# Nanobody design against At5g57860

The nanobody covered a face of At5g57860, a protein from Streptophytina, formed by β-strands, nearby loops and the edge of a helix. All structures and effects described here came from computation and interface scoring, with no experimental measurement.

Target sequence: MAMYIRVKRMKTTYFIQCDPTETVLDVKQKLFALIEQPVNNQRLVLMSTEEVLEDSKSLADQKVENDAVVALTLKKDDNEFEDVNIAQPTDFSLS

Starting nanobody: QVKLEESGGGLVQAGGSLRLSCAASGRTLSDYSVGWFRQTPGKERELVAAIDPDGSWIHYADSVKGRFTISRDNAKSTVYLQMNSLKPEDTAVYYCAADQWDSLITYWGPGTQVTVSS

Computed backbone of the complex, before any changes:
């Protein structure tokens, strides 16, 4: 069954076509092809659970559903990952 | 709340062209990533093309590369999908979706029908 997820980093949302049976590693390989960041530099966080997704587990096993929001953080120069920072802009808090 | 509305759909012969528009009502799209999706009856909605807020990152599905072009005009709060060399398999309802980079909320339009006859 085809699905997509919304991978968010900085000012960009990457809409990634995938399948529930794919692993998180498969998703990271797709991201590598798009943004040229090696898999080892990528960390994916499922925003609904705030849990870091594990490479060897499938999307379905980790409760990643269609239209899910996944934060992408990259490894920094100090070998630590970026912080996740998803919030509404303060000047335009519209319902 | 952002309200989106697609336009530009219709009936076209194979090989023809259409330009779809996705316009935001009362709000700008300048902070939004926008994706075009399409769906045929009985099938899942599929991603067609996507563009980030300033247009610097663009992605196309393999099935439309070289034929479709996504673009945006932030002054008009509108995103376009230029569809050239249309094929019958492009027949679908086309939806735009707007997604703010720092939000969990995605806004969808109601869709516009594109029908490509052989």
């Amino acid at each position: 069954m085809a699905m997509y997820i919304r991978v968010k980093r900085m000012k960009t949302t990457y809409f990634i076509q995938c399948d529930p049976t794919e692993t998180v590693l498969d998703v990271k390989q797709k991201l590598f092809a798009l943004i040229e960041q090696p898999v080892n530099n990528q960390r994916l966080v499922l925003m609904s659970t705030e849990e870091v997704l594990e490479d060897s587990k499938s999307l379905a096993d980790q409760k990643v559903e269609n239209d899910a929001v996944v934060a992408l953080t990259l490894k920094k120069d100090d070998n630590e990952f970026e912080d996740v920072n998803i919030a509404q802009p303060t000047d335009f808090s519209l319902s | 709340q952002v309200k989106l509305e697609e336009s530009g759909g219709g009936l076209v012969q194979a090989g023809g062209s259409l330009r779809l528009s996705c316009a935001a009502s009362g709000r700008t799209l300048s902070d939004y990533s926008v994706g075009w999706f399409r769906q045929t009856p009985g099938k899942e909605r599929e991603l067609v093309a996507a563009i980030d807020p300033d247009g610097s990152w663009i992605h196309y599905a393999d099935s439309v590369k070289g034929r479709f072009t996504i673009s945006r005009d932030n002054a008009k709060s509108t995103v376009y999908l230029q569809m050239n060399s249309l094929k019958p398999e492009d027949t679908a309802v086309y939806y735009c979706a707007a997604d703010q980079w720092d939000s969990l909320i995605t806004y969808w339009g109601p869709g516009t029908q594109v029908t490509v006859s052989s």

Numbering runs sequentially along each chain and follows no antibody scheme. The binder's CDR3 lay against target Arg6 and Lys8, its CDR2 reached target Tyr14 and Leu34, and its framework covered target Tyr4 and Phe15. Each candidate carried two binder swaps and was compared with the parent sequence, the best design up to that point.

## 1. p.Arg27Leu + p.Asp99Asn

The predicted effect of p.Arg27Leu + p.Asp99Asn was negative. Binder Arg27 had no steady target contact, whereas Asp99 had formed salt bridges with target Arg6 and Lys8 and a hydrogen bond with Thr13. Losing that negative charge was the likelier cause, although the candidate could not be placed reliably.

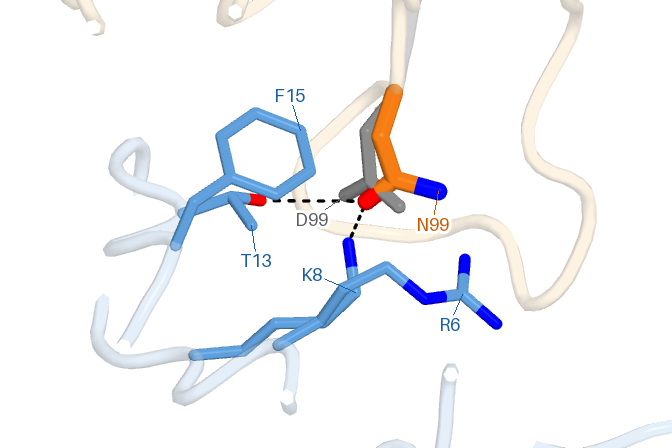
Binder p.Asp99Asn near target Arg6, Lys8, Thr13 and Phe15, with the old side chain gray, the new one orange and target residues blue. These views use one predicted model apiece and draw its polar contacts as dashes; the text counts only contacts that most of the models share.

## 2. p.Asp102Glu + p.Ser103Pro

With p.Asp102Glu + p.Ser103Pro, the nanobody was less likely to bind, by the model. The backbones of binder Asp102 and Ser103 had hydrogen-bonded to target Ala87 and Lys8, respectively. Proline restricts the backbone and may have distorted CDR3, but the new pose was too uncertain to tell.

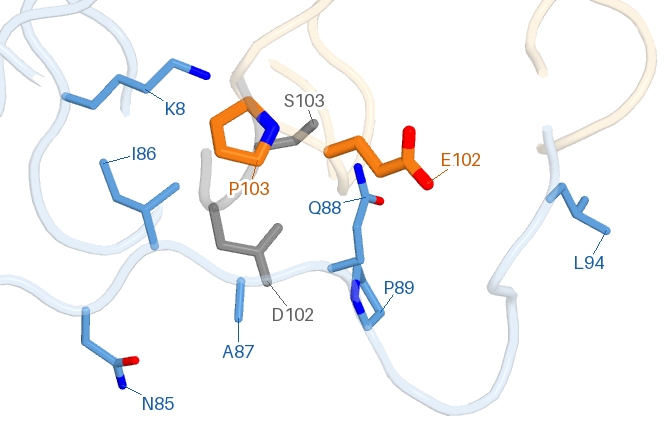
Binder p.Asp102Glu + p.Ser103Pro, laid onto the parent's pose, near target Lys8 and Ala87.

## 3. p.Pro53Asp + p.Ser103Gln

The score was essentially unchanged by p.Pro53Asp + p.Ser103Gln, and the parent sequence stayed. Binder Pro53 had rested against target Lys11, and Ser103 had bonded to Lys8 through its backbone. With no dependable pose for the candidate, the tie was weak evidence that these swaps were tolerated.

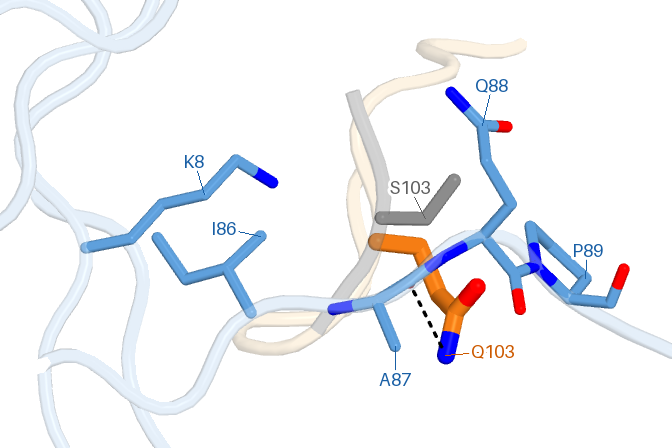
Binder p.Ser103Gln near target Lys8, Ala87 and Gln88.

## 4. p.Asp52Asn + p.Leu104Phe

The pair p.Asp52Asn + p.Leu104Phe was predicted to boost binding greatly and was carried forward. Binder Asn52 kept the aspartate's hydrogen bond to target Thr12. Binder Phe104 retained the backbone bond to target Arg6 and the packing against Met47 and Val69, while also reaching Ile86, Ala87 and Gln88. The larger ring plausibly filled this mostly nonpolar patch better, though removing the charge at position 52 could also have helped.

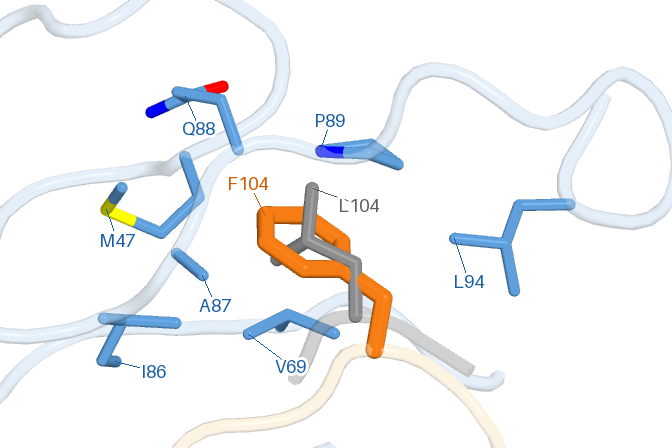
Binder p.Leu104Phe among target Met47, Val69, Ile86, Ala87 and Gln88.

## 5. p.His59Asp + p.Thr106Ile

The candidate with p.His59Asp + p.Thr106Ile was superior by the score and became the parent sequence. Binder Asp59 touched target Leu34, as histidine had. Binder Ile106 gave up threonine's hydrogen bond to target Arg6 and instead packed against Arg6 and Phe15. A nonpolar side chain may have suited the aromatic ring and arginine's aliphatic stem, but neither swap was tried alone.

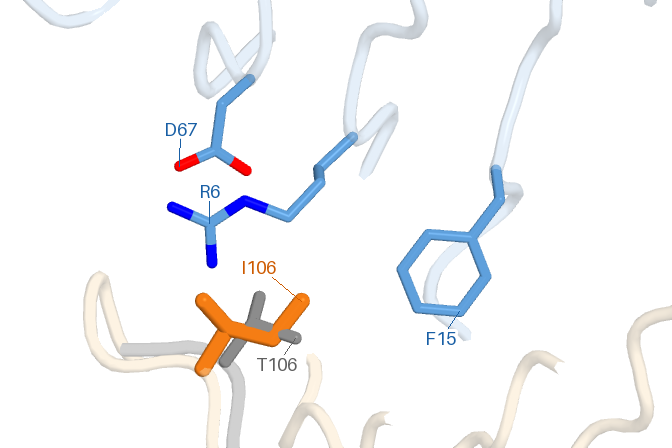
Binder p.Thr106Ile beside target Arg6 and Phe15.

## 6. p.Ala50Ser + p.Trp57Tyr

The computed effect of p.Ala50Ser + p.Trp57Tyr was neutral, so neither was kept. Binder Ser50 met target Phe15 more fully than alanine had. Binder Tyr57 still covered target Tyr14 and Leu34 and added Thr12, but lacked tryptophan's hydrogen bond to the Leu34 backbone. These small gains and losses may have cancelled.

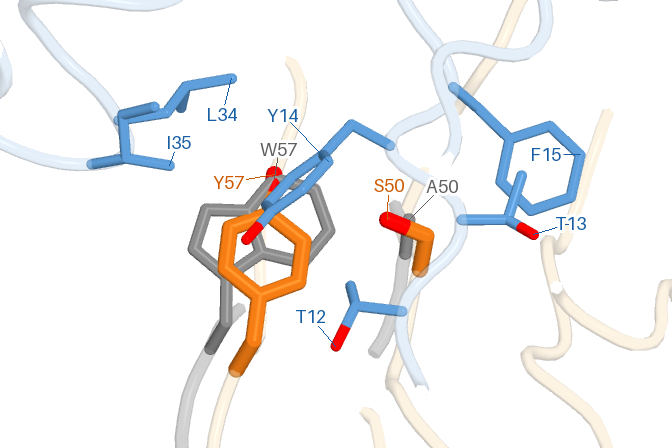
Binder p.Ala50Ser + p.Trp57Tyr near target Thr12, Tyr14, Phe15 and Leu34.

## 7. p.Gly35Ser + p.Asp102Glu

Introducing p.Gly35Ser + p.Asp102Glu was computed to be unfavorable. Binder Ser35 made firmer contact with target Phe15, but Glu102 lost the backbone bond to target Ala87 and only grazed that loop. Binder Trp101 also left target Arg9 and Asn85, and Trp57 lost its hydrogen bond to Leu34. The losses suggested less well seated binder loops.

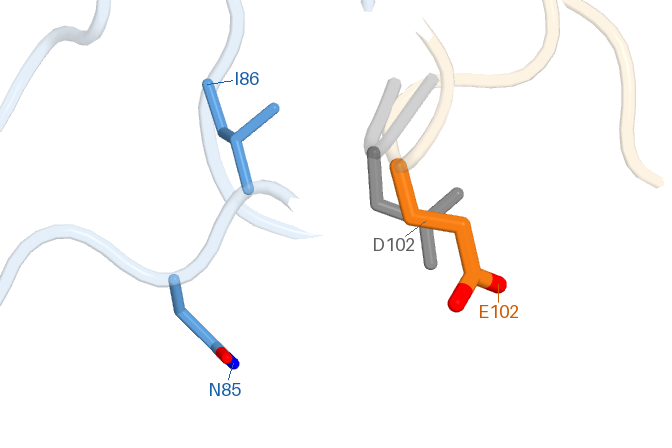
Binder p.Asp102Glu near target Asn85 and Ile86.

## 8. p.Trp57Phe + p.Ile106Trp

The combination p.Trp57Phe + p.Ile106Trp was far inferior by the score. Binder Phe57 kept its packing but could not hydrogen-bond to target Leu34. Binder Trp106 stayed against target Arg6 and Phe15 and gained a bond to Asp67. Elsewhere, contacts shifted: binder Phe37 left target Phe15, and Asn52 lost its bond to Thr12. The bulk at position 106 may have displaced the nanobody.

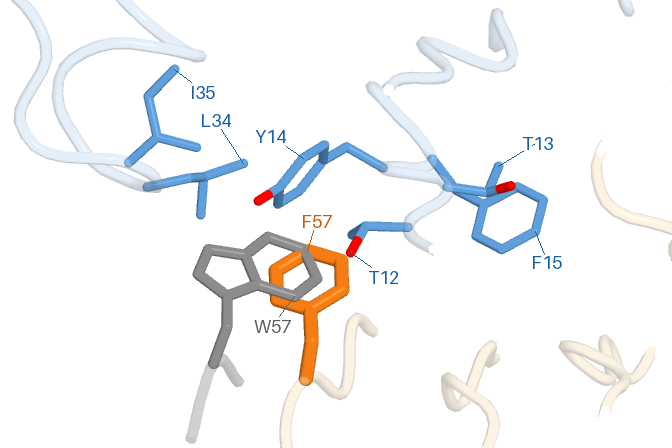
Binder p.Trp57Phe near target Tyr14 and Leu34.

## 9. p.Asp99Glu + p.Ser103Asn

Predicted binding was sharply diminished by p.Asp99Glu + p.Ser103Asn, and no trustworthy pose emerged. Glutamate preserved binder Asp99's charge, but its extra length may have spoiled the fit among target Arg6, Lys8 and Thr13. The swap at 103, whose backbone had also bonded to Lys8, could have contributed.

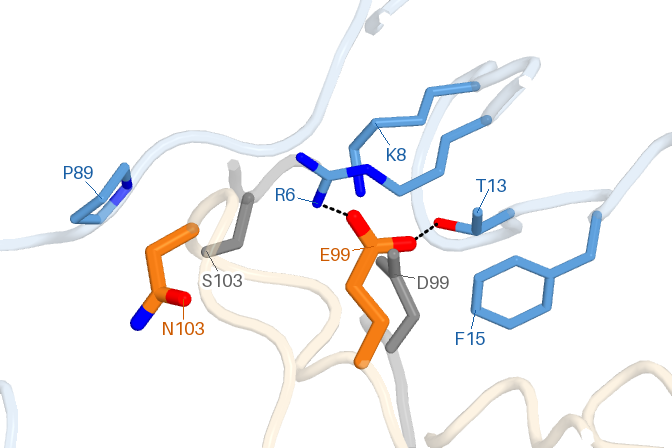
Binder p.Asp99Glu + p.Ser103Asn near target Arg6, Lys8 and Thr13.

## 10. p.Ser33Val + p.Phe104Arg

For p.Ser33Val + p.Phe104Arg, the predicted effect was negative. Binder Val33 touched target Thr12 and Thr13 but lacked the hydroxyl that had bonded to the Thr13 backbone. Binder Arg104 added bonds to the backbones of target Met47 and Ala87, yet lost Ile86 and brought a charge into a largely nonpolar patch. Either swap might have outweighed the new bonds.

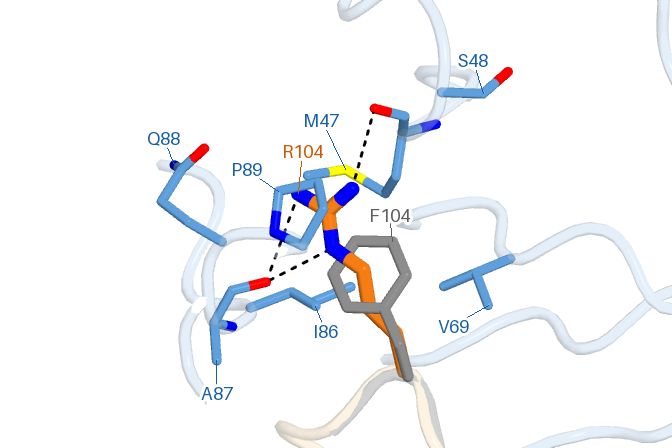
Binder p.Phe104Arg among target Met47, Val69, Ala87 and Gln88.

## 11. p.Trp57Thr + p.Ile106Val

By the model, p.Trp57Thr + p.Ile106Val left the nanobody about as likely to bind, and the parent sequence was retained. Binder Thr57 kept target Tyr14 but lost Leu34, while Val106 kept target Arg6 but lost Phe15. Binder Trp101 gained a backbone bond to target Lys8. The contacts did not readily explain why smaller side chains cost so little.

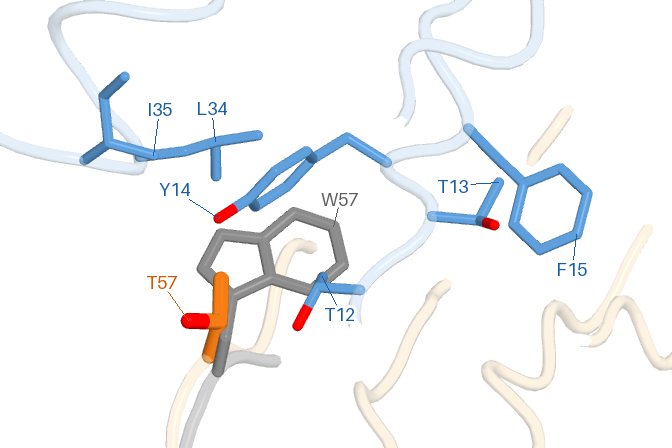
Binder p.Trp57Thr near target Tyr14 and Leu34.

## 12. p.Asp99Glu + p.Asp102Arg

The swaps p.Asp99Glu + p.Asp102Arg were computed to be strongly unfavorable. The model could not settle on a binding arrangement. Binder Arg102 added positive charge to a loop facing target Arg6 and Lys8, in place of the aspartate whose backbone had bonded to Ala87. Glu99 had now appeared in two very poor candidates, suggesting that length mattered there as well as charge.

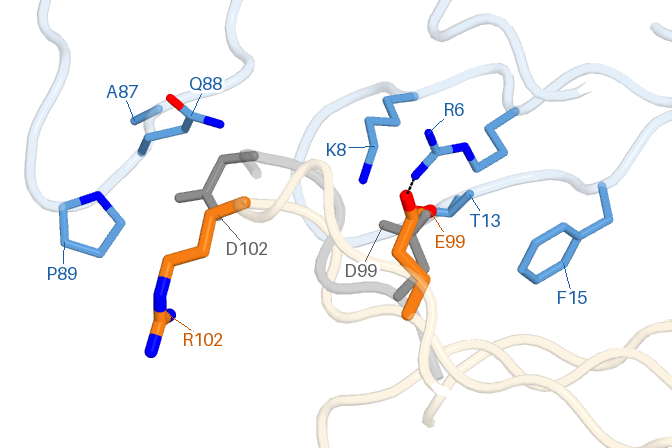
Binder p.Asp99Glu + p.Asp102Arg near target Arg6, Lys8 and Ala87.

## 13. p.Ser33Lys + p.Asp59Leu

A nanobody carrying p.Ser33Lys + p.Asp59Leu was much less likely to bind, by the model. Binder Ser33 had sat close against target Thr13, and Asp59 against Leu34. A long, charged lysine may not have fitted the serine's space, although the uncertain pose left the cause open.

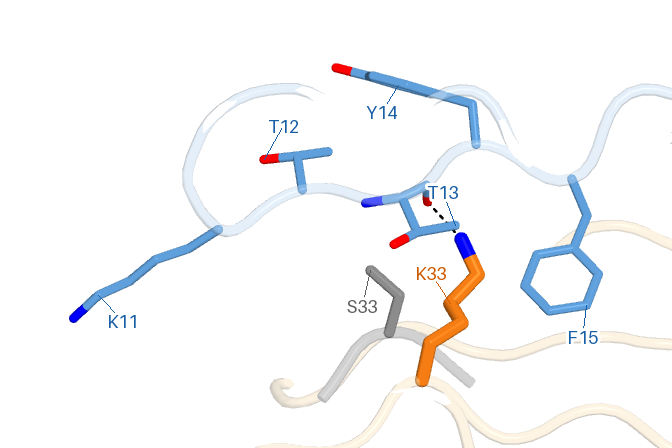
Binder p.Ser33Lys near target Thr12, Thr13 and Phe15.

## 14. p.Ser103Thr + p.Phe104Tyr

Together, p.Ser103Thr + p.Phe104Tyr were predicted to diminish binding. Both binder residues kept their backbone bonds, to target Lys8 and Arg6 respectively, but Tyr104 lost target Gln88 and Trp101 lost Arg9. The added hydroxyl at 104 or the branching at 103 may have disturbed the fit.

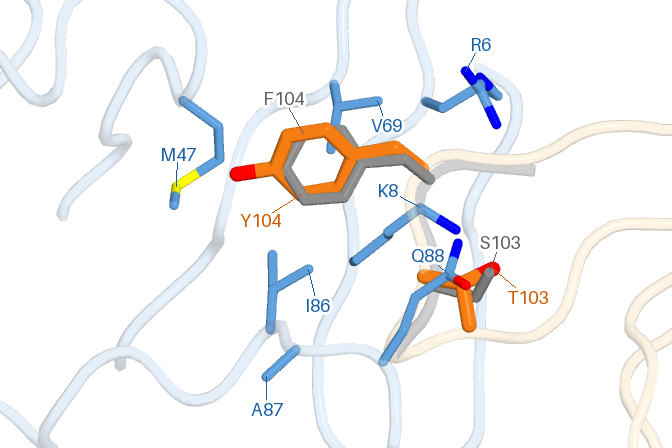
Binder p.Ser103Thr + p.Phe104Tyr near target Arg6, Lys8, Met47 and Val69.

## 15. p.Pro53Trp + p.Trp101His

The predicted effect of p.Pro53Trp + p.Trp101His was strongly negative. Binder Trp53 touched only target Lys11, as proline had. Binder Trp101 had spread across target Arg9, Met10, Lys11, Thr12 and Asn85, whereas histidine covered just Met10 and Lys11 and gained a backbone bond to Lys8. The smaller ring's reduced coverage was a plausible cause.

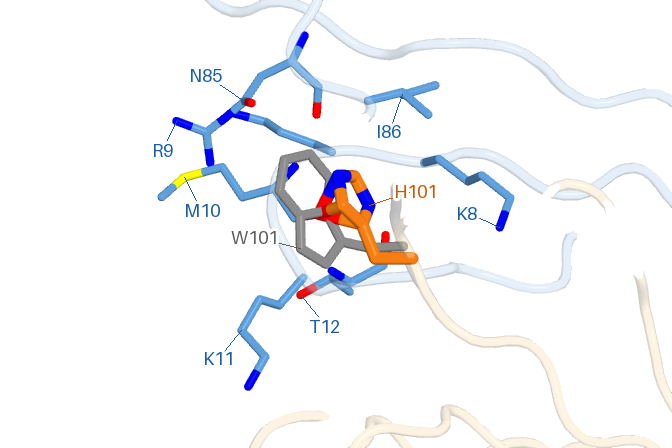
Binder p.Trp101His near target Lys8, Arg9, Met10 and Lys11.

## 16. p.Asn52Tyr + p.Trp57Leu

The pair p.Asn52Tyr + p.Trp57Leu was computed to be favorable and was adopted. Binder Asn52 had contacted only target Thr12. Tyr52 gave up that hydrogen bond but lay across target Thr12, Thr13, Tyr14 and Leu34 and bonded to the Phe15 backbone. Binder Leu57 kept contact with target Tyr14 and Leu34, without tryptophan's hydrogen bond. The smaller leucine may have made room for the tyrosine.

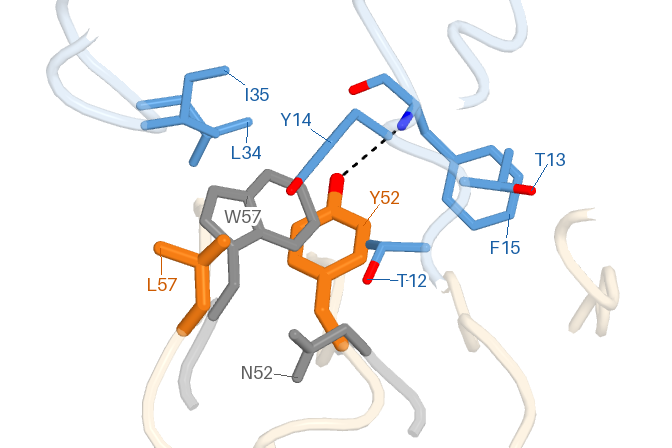
Binder p.Asn52Tyr + p.Trp57Leu near target Thr12, Tyr14, Phe15 and Leu34.

## Final design

Candidate 16 was the best overall, far superior to the start by the score and with a confidently predicted interface. It carried p.Asp52Tyr + p.Trp57Leu + p.His59Asp + p.Leu104Phe + p.Thr106Ile.

Final nanobody: QVKLEESGGGLVQAGGSLRLSCAASGRTLSDYSVGWFRQTPGKERELVAAIYPDGSLIDYADSVKGRFTISRDNAKSTVYLQMNSLKPEDTAVYYCAADQWDSFIIYWGPGTQVTVSS

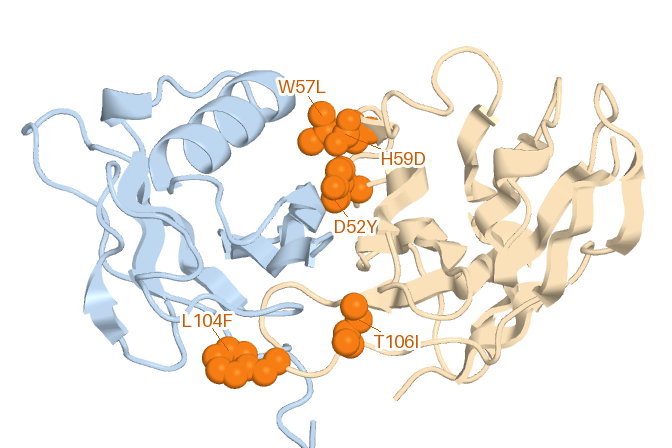
The final complex, with the target pale blue, the binder pale orange and side chains that differ from the start as orange spheres.

## What the predictions favored

Because swaps came in pairs, these preferences remained inferences. The predictions favored a short acid, binder Asp99, facing target Arg6 and Lys8, with CDR3 backbone bonds to the same residues. Around it they favored a broad ring at binder 101 over target Met10 and Lys11, phenylalanine at 104 against Met47 and Val69, and a medium-sized nonpolar residue at 106 beside Arg6 and Phe15.

Along target Thr12 to Phe15, they favored a small hydrogen-bonding Ser33 and Tyr52 paired with Leu57, while binder Phe37 and Leu47 covered Phe15. Position 57 accepted several sizes. Choices to avoid, by the model, included replacing Ser33, Asp99, Trp101 or Asp102, putting proline at 103 or polar groups at 104, and crowding position 106 with tryptophan.